# A minibinder for a phenylalanine-bearing loop and its neighboring helices

A phenylalanine sits just inside the N terminus of our target, a putative zinc ribbon domain-containing protein. Its ring belongs to a loop that also offers backbone groups for hydrogen bonding, while the rest of the site mixes methionines and other aromatic rings with glutamates. The binder is a helical miniprotein of 89 residues.

Target sequence: MIFMENFENQKFCQSCAMPMTEELYGTNADGSKNDEYCIYCFKDGEFTSDMTMEEMMNFCIEKMVEVHPEMDKEEASKMMNEVFPMLKRWAKD

Starting binder: SKYFRLIMYILMLITEVEETEFKSKEEGVEVVTEVANFMLKYLDPEDRKFPRKMLREAKKVKSAKEAKAIILKILKFMYKKMKKKMANQ

Predicted structure:
């Protein structure tokens, strides 16, 4: 089992910040893979929800704390508040 | 940021390792080596003693379970160090 060889090429969902392997890539309208968004956020060329950045971020914070008991909610919140505005879906000109 | 990507990647690895049953201690020790070498690439020099210590301990494991525990120790140590670096940037 070789976990470490792919870090430099690791893709992260530009909607929810989750790291992705190829099986988690979203899909474009023509059915091709999209390596900028995961399948939970982007399917058939459309975002799967109309959540605001804050709603998505709060959902992800709750899930992160649930899955990763070594991280508390305050730590997750600080990290996500720094990162989410930089993600492609949420970044604004 | 580089530290955010590392932190998220490490958390993913912790989850995958926790859910993995290694088939042998040899498989587990191989993963200890991979994880320790990954850490040595990103840790500051003063923190590199820990993964080197874990590599020495891996030579003494008697089971896949013991190897798995070492892998998780390495990953949790790295998580702690990268979290501190992100907070200080």
């Amino acid at each position: 089992m070789i976990f470490m060889e792919n870090f430099e090429n690791q893709k992260f969902c530009q909607s929810c910040a989750m790291p992705m392997t190829e099986e988690l890539y979203g899909t474009n309208a023509d059915g091709s893979k999209n390596d900028e968004y995961c399948i939970y956020c982007f399917k058939d060329g459309e975002f799967t929800s109309d959540m605001t950045m804050e709603e998505m971020m709060n959902f992800c914070i709750e899930k992160m704390v649930e899955v990763h008991p070594e991280m508390d909610k305050e730590e997750a919140s600080k990290m996500m508040n720094e990162v989410f505005p930089m993600l492609k879906r949420w970044a604004k000109d | 940021s580089k530290y955010f990507r590392l932190i998220m990647y490490i958390l993913m690895l912790i989850t995958e390792v926790e859910e993995t049953e290694f088939k042998s201690k040899e498989e587990g020790v191989e993963v200890v080596t991979e994880v320790a070498n990954f850490m040595l690439k990103y840790l500051d020099p003063e923190d590199r003693k820990f993964p080197r210590k874990m590599l020495r301990e891996a030579k003494k494991v008697k089971s896949a379970k013991e190897a798995k525990a070492i892998i998780l120790k390495i990953l949790k140590f790295m998580y702690k160090k990268m979290k501190k670096k992100m907070a200080n940037q």

All structures and binding effects here are model predictions, and experiments might show something different.

Each mutant is built from, and compared with, the parent sequence, meaning the best design up to that point. Target residues are always labelled as such, so that phenylalanine is target F3. Unlabelled residues belong to the binder.

## Helix 1 and the loop beyond it

Q: What does F4->R/I7->H do at the start of helix 1?

A: It is predicted to diminish binding. In the parent sequence, F4 rests against target A17, M79 and V83, and I7 also meets target M79. The mutant cannot be placed reliably, so its contacts are unknown, but charged or polar side chains probably suit this greasy patch poorly.

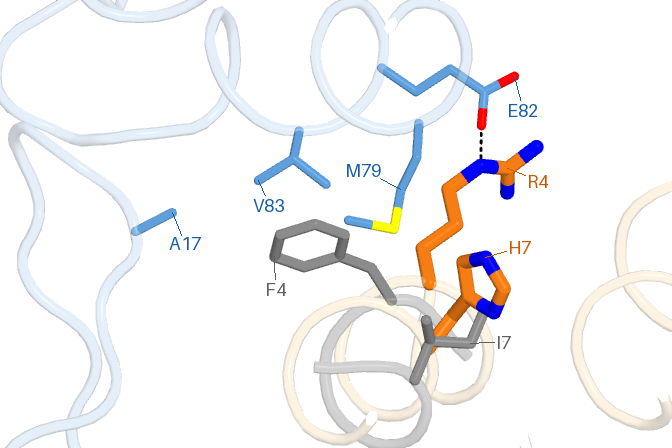
F4->R/I7->H beside target A17, M79, E82 and V83, with old side chains in gray, new ones in orange and target residues in blue. Dashes in these pictures mark polar contacts in a single prediction; the description keeps to bonds found in a majority of the models.

Q: How about I14->N/T20->I, in helix 1 and the following loop?

A: This pair is predicted to be severely damaging. Beforehand, I14 only grazes target E70 and T20 only grazes target F3. Afterward, there is no dependable bound structure. Such faint contacts do not explain so large a loss.

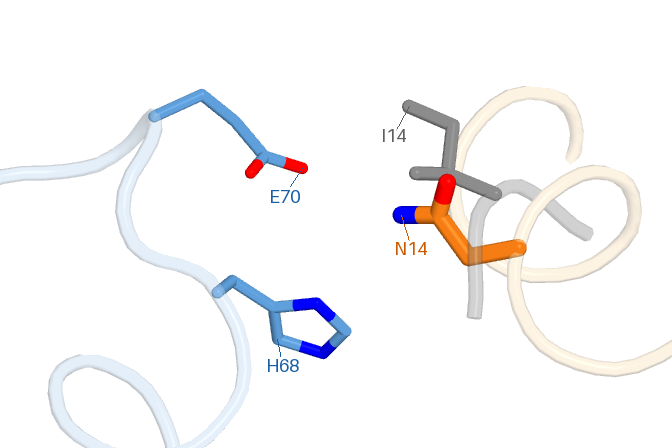
I14->N near target H68 and E70, with the mutant overlaid on the parent sequence's pose.

## Where helices 1 and 4 meet the target

Q: What follows from E16->K/M86->F, one change in each helix?

A: The combination is predicted to boost binding, and it becomes the parent sequence. K16 keeps the contact E16 has with target F3 and adds a hydrogen bond to its backbone. F86 lies against target M79 and E82, as the methionine does, but with a broader, stiffer surface. In helix 2, E27 now reaches target M1, and E34 touches target F3 and bonds to its backbone. A firmer hold on that loop may be the reason, though neither change is tested alone.

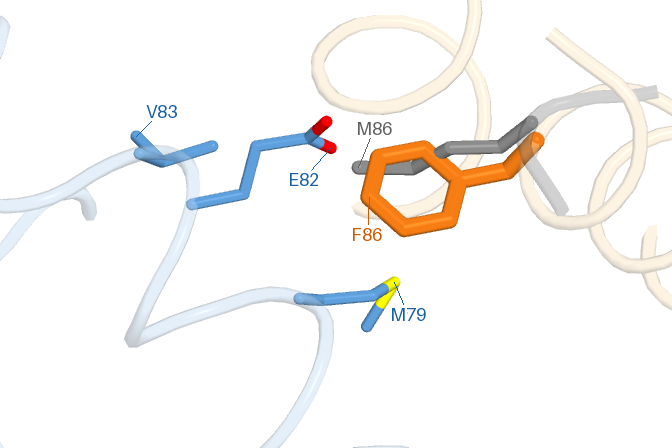
M86->F with target M79, E82 and V83.

Q: How does L13->A/Y79->E fare in the same helices?

A: Binding is predicted to diminish sharply. The parent sequence sets L13 against target M4, and Y79 against target E70 and M71. The mutant's placement is uncertain, but alanine offers less nonpolar surface, and a glutamate near target E70 could be repelled.

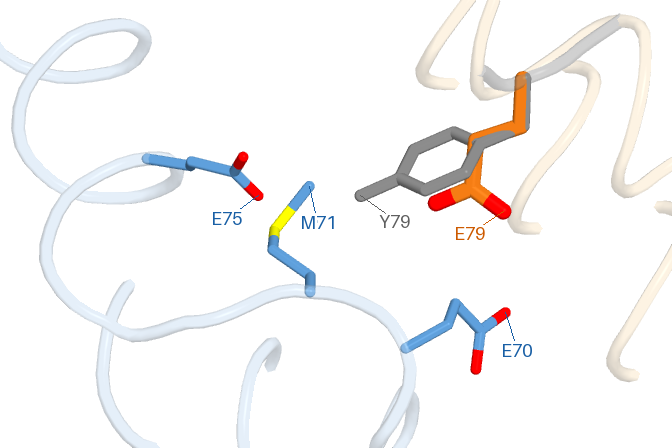
Y79->E near target E70, M71 and E75, with the mutant superimposed on the parent sequence's pose.

Q: And Y9->L/A87->T, again in helices 1 and 4?

A: This mutant is predicted to be damaging. Y9 touches target M4, F7 and Q10 and hydrogen-bonds to the backbone of target E5. Leucine, lacking a hydroxyl, loses that bond and trades target M4 for target F12. K16's bond to the target F3 backbone also goes, suggesting a looser grip on the loop. T87 just brushes target K78, where A87 has no lasting contact.

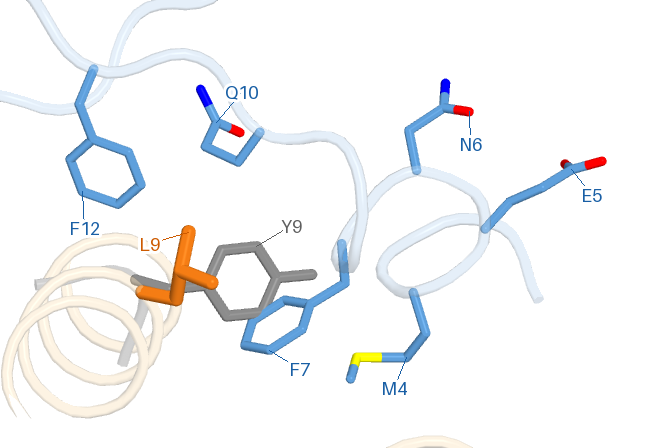
Y9->L among target M4, E5, F7, Q10 and F12.

Q: What happens with a tyrosine in each helix, V17->Y/F86->Y?

A: Together they are predicted to diminish binding. Position 17 stays on target F3, while Y86 keeps target M79 and turns its contact with target E82 into a hydrogen bond. Around the loop, R5 gains a backbone bond and Y9 switches partners, but K16 lets go of target F3 entirely. Bulk at position 17 may cause this reshuffling, and new hydrogen bonds evidently need not add up to a gain.

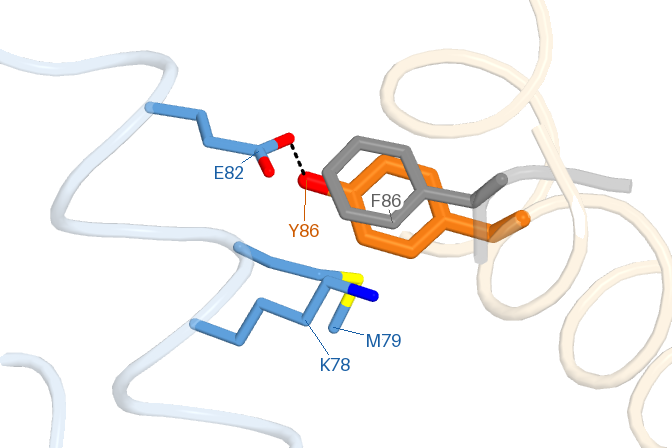
F86->Y beside target K78, M79 and E82.

## The faces of helices 1 and 2

Q: What is the effect of L11->Y/E27->D, in helices 1 and 2 respectively?

A: The effect is predicted to be damaging. L11 lies against target H68 and E70, whereas the larger tyrosine meets target M64, V67 and H68. Aspartate, one carbon shorter than glutamate, loses target M1, although E30 picks it up. Q89 also loses a hydrogen bond to target E82. Either change could be responsible.

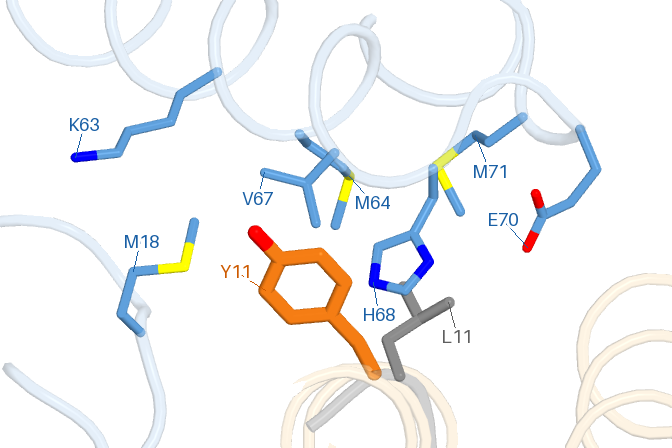
L11->Y with target M64, V67, H68, E70 and their neighbors.

Q: Where does L6->I/L11->N, both in helix 1, leave the design?

A: It is predicted to diminish binding. Position 6 touches target F7 with either side chain, while N11 keeps target H68 but loses target E70. A polar amide may fill this spot less well than leucine, though isoleucine's different branching could matter too.

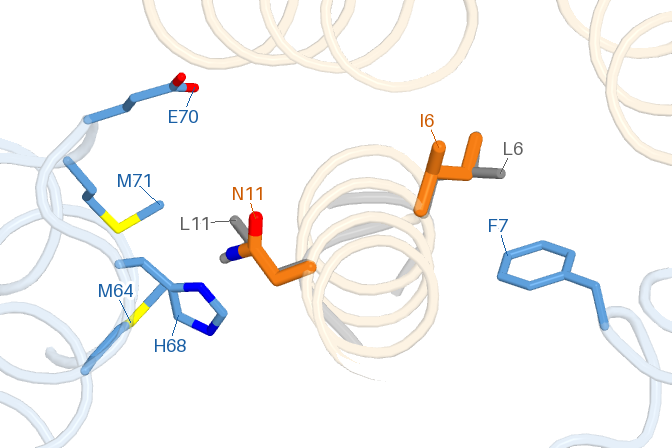
L6->I/L11->N with target F7, M64, H68, E70 and M71.

Q: What if helix 1 exchanges its basic residues, R5->K/K16->R?

A: The exchange is predicted to be tolerated, with binding essentially unchanged, so the parent sequence stays. K5 meets target F7 and F12 as R5 does, and R16 preserves the contact and backbone bond with target F3. E34 loses its bond to the target M4 backbone. Both residue types carry a positive tip on a long stalk, which likely lets one stand in for the other.

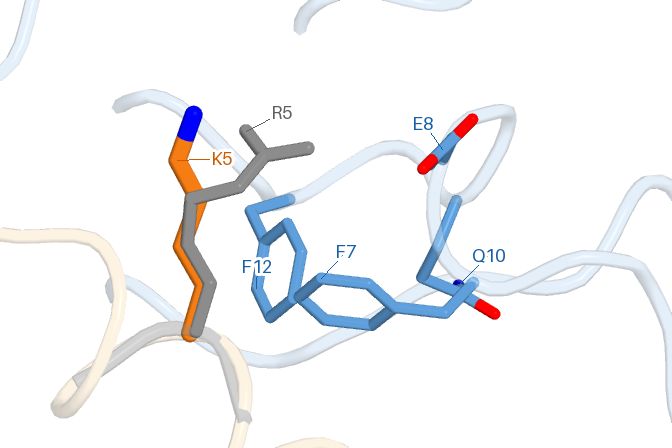
R5->K beside target F7, E8, Q10 and F12.

Q: How does I7->Y/F38->N play out across helices 1 and 2?

A: These changes are predicted to be damaging. Y7 retains target M79 and adds target M71, but Y79 loses that same methionine and L11 loses target E70. F38 spans target M4 and F7, while N38 reaches only the former. The new ring may displace its neighbors as the asparagine gives up an aromatic contact.

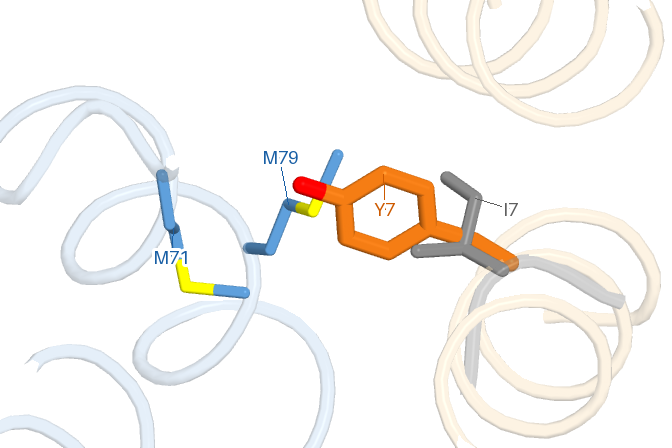
I7->Y with target M71 and M79.

## Contacts around target F3, E70 and M79

Q: What comes of V17->A/Y79->L, in helices 1 and 4?

A: This mutant is predicted to be strongly advantageous and takes over as the parent sequence. A17 still touches target F3, and L79 keeps target E70 while giving up target M71. L13 gains target F3, T20 loses it, and F22 moves from there to target M1. Smaller side chains may let the surfaces settle together differently. Still, the contacts do not account for the size of the gain, since L11 also loses target E70 and E18 comes near that like charge.

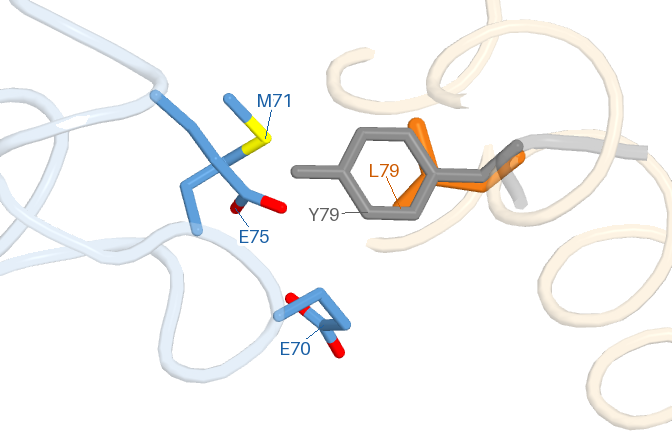
Y79->L beside target E70, M71 and E75.

Q: What comes of L11->G/F86->A, in those same helices?

A: It is predicted to diminish binding greatly. L11's contacts with target H68 and M71 give way to glycine's glancing touch on target M79. F86 covers target K78, M79 and E82, whereas A86 meets target M86 instead. F4 also leaves target A17 and M79 for target F12 and L87, suggesting that the binder shifts without these two large side chains.

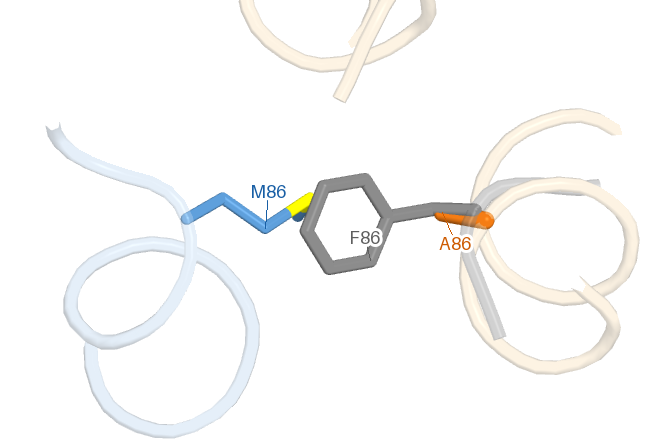
The binder's F86->A near target M86, with the parent sequence overlaid on the mutant's pose.

## The surface facing the target's N terminus

Q: How does the design respond to A17->G/E34->T, in helices 1 and 2?

A: The pair is predicted to be highly damaging. Both original residues touch target F3, and E34 hydrogen-bonds to the backbone of target F3 and M4. No trustworthy arrangement emerges for the mutant. Threonine is probably too short to replace those bonds, and glycine may destabilize helix 1.

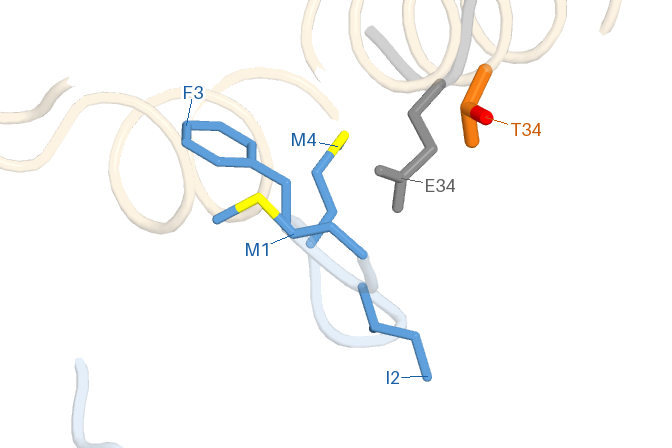
E34->T near target M1, I2, F3 and M4, with the mutant placed in the parent sequence's pose.

Q: What about F38->W/A87->P, in helices 2 and 4?

A: Binding is predicted to diminish. W38 meets target M4 and F7 just as F38 does. The backbone of A87 hydrogen-bonds to target K78, while P87 simply leans on target K78 and E82. Proline may distort the end of helix 4, a cost that R5's new bond to the target F7 backbone would not necessarily offset.

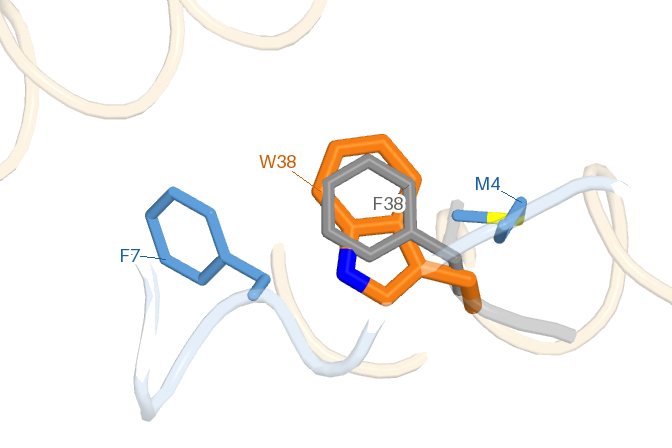
F38->W with target M4 and F7.

Q: What does I14->H/T20->Y do in helix 1 and its adjoining loop?

A: It is predicted to be damaging. I14 now sits against target E70, which histidine scarcely reaches. Y20 makes fuller contact with target F3 than threonine does, but L13 and A17 lose that ring and F22 loses target M1. The tyrosine may be competing with existing contacts.

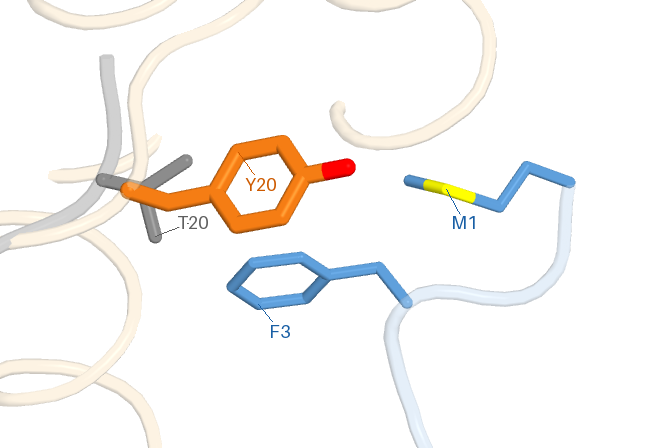
T20->Y beside target M1 and F3.

Q: And a leucine in each of helices 1 and 4, K16->L/F86->L?

A: These changes are predicted to diminish binding. L16 still touches target F3, but its side chain cannot make lysine's hydrogen bond. L86 keeps target M79 while losing target K78 and E82. Hydrogen bonds from R5 to target Q10, E34 to target M4 and A87 to target K78 also vanish. Nonpolar character alone seems insufficient at one or both positions.

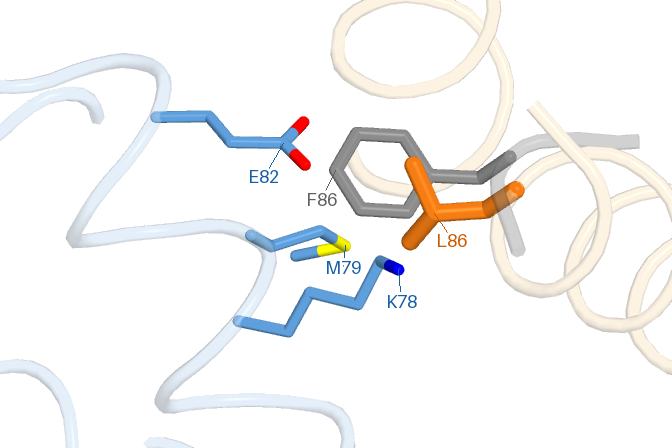
F86->L with target K78, M79 and E82.

## The whole interface

The best design in this series carries E16->K/V17->A/Y79->L/M86->F. It is predicted to bind far better than the starting binder, and its interface is modelled with confidence.

Final binder: SKYFRLIMYILMLITKAEETEFKSKEEGVEVVTEVANFMLKYLDPEDRKFPRKMLREAKKVKSAKEAKAIILKILKFMLKKMKKKFANQ

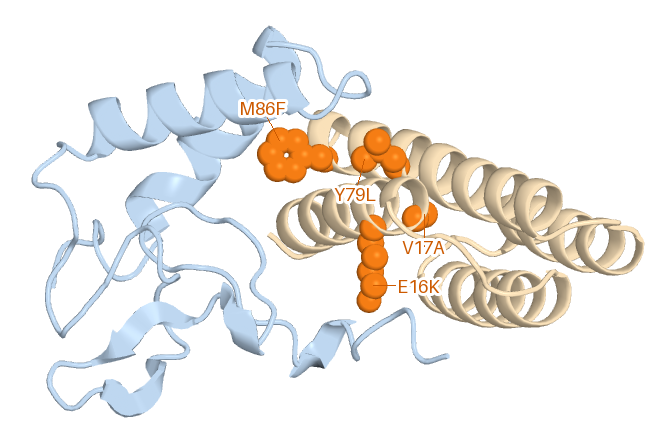
The final complex, with the target in pale blue, the binder in pale orange and side chains that differ from the start as orange spheres.

The predictions favor a largely nonpolar face on helix 1: F4 and I7 against target M79, M8 against target F12 and P19, L11 against target H68 and M71, and L13 against target F3 and M4. L6 and F38 cover target F7. Because every mutant combines changes, preferences at single positions remain inferences.

Along the target's N-terminal loop, they favor side chains that can both touch the surface and hydrogen-bond to its backbone: tyrosine at 9, lysine or arginine at 16, and glutamate at 34, with a small alanine at 17. On helix 4, they favor leucine at 79 and phenylalanine at 86, flanking the salt bridge from K83 to target E75.

They argue against polar replacements in the nonpolar patches, glutamate at 79, glycine at 11 or 17, proline at 87, and bulky tyrosines at 7, 11, 17 or 20, where one contact can come at the expense of its neighbors.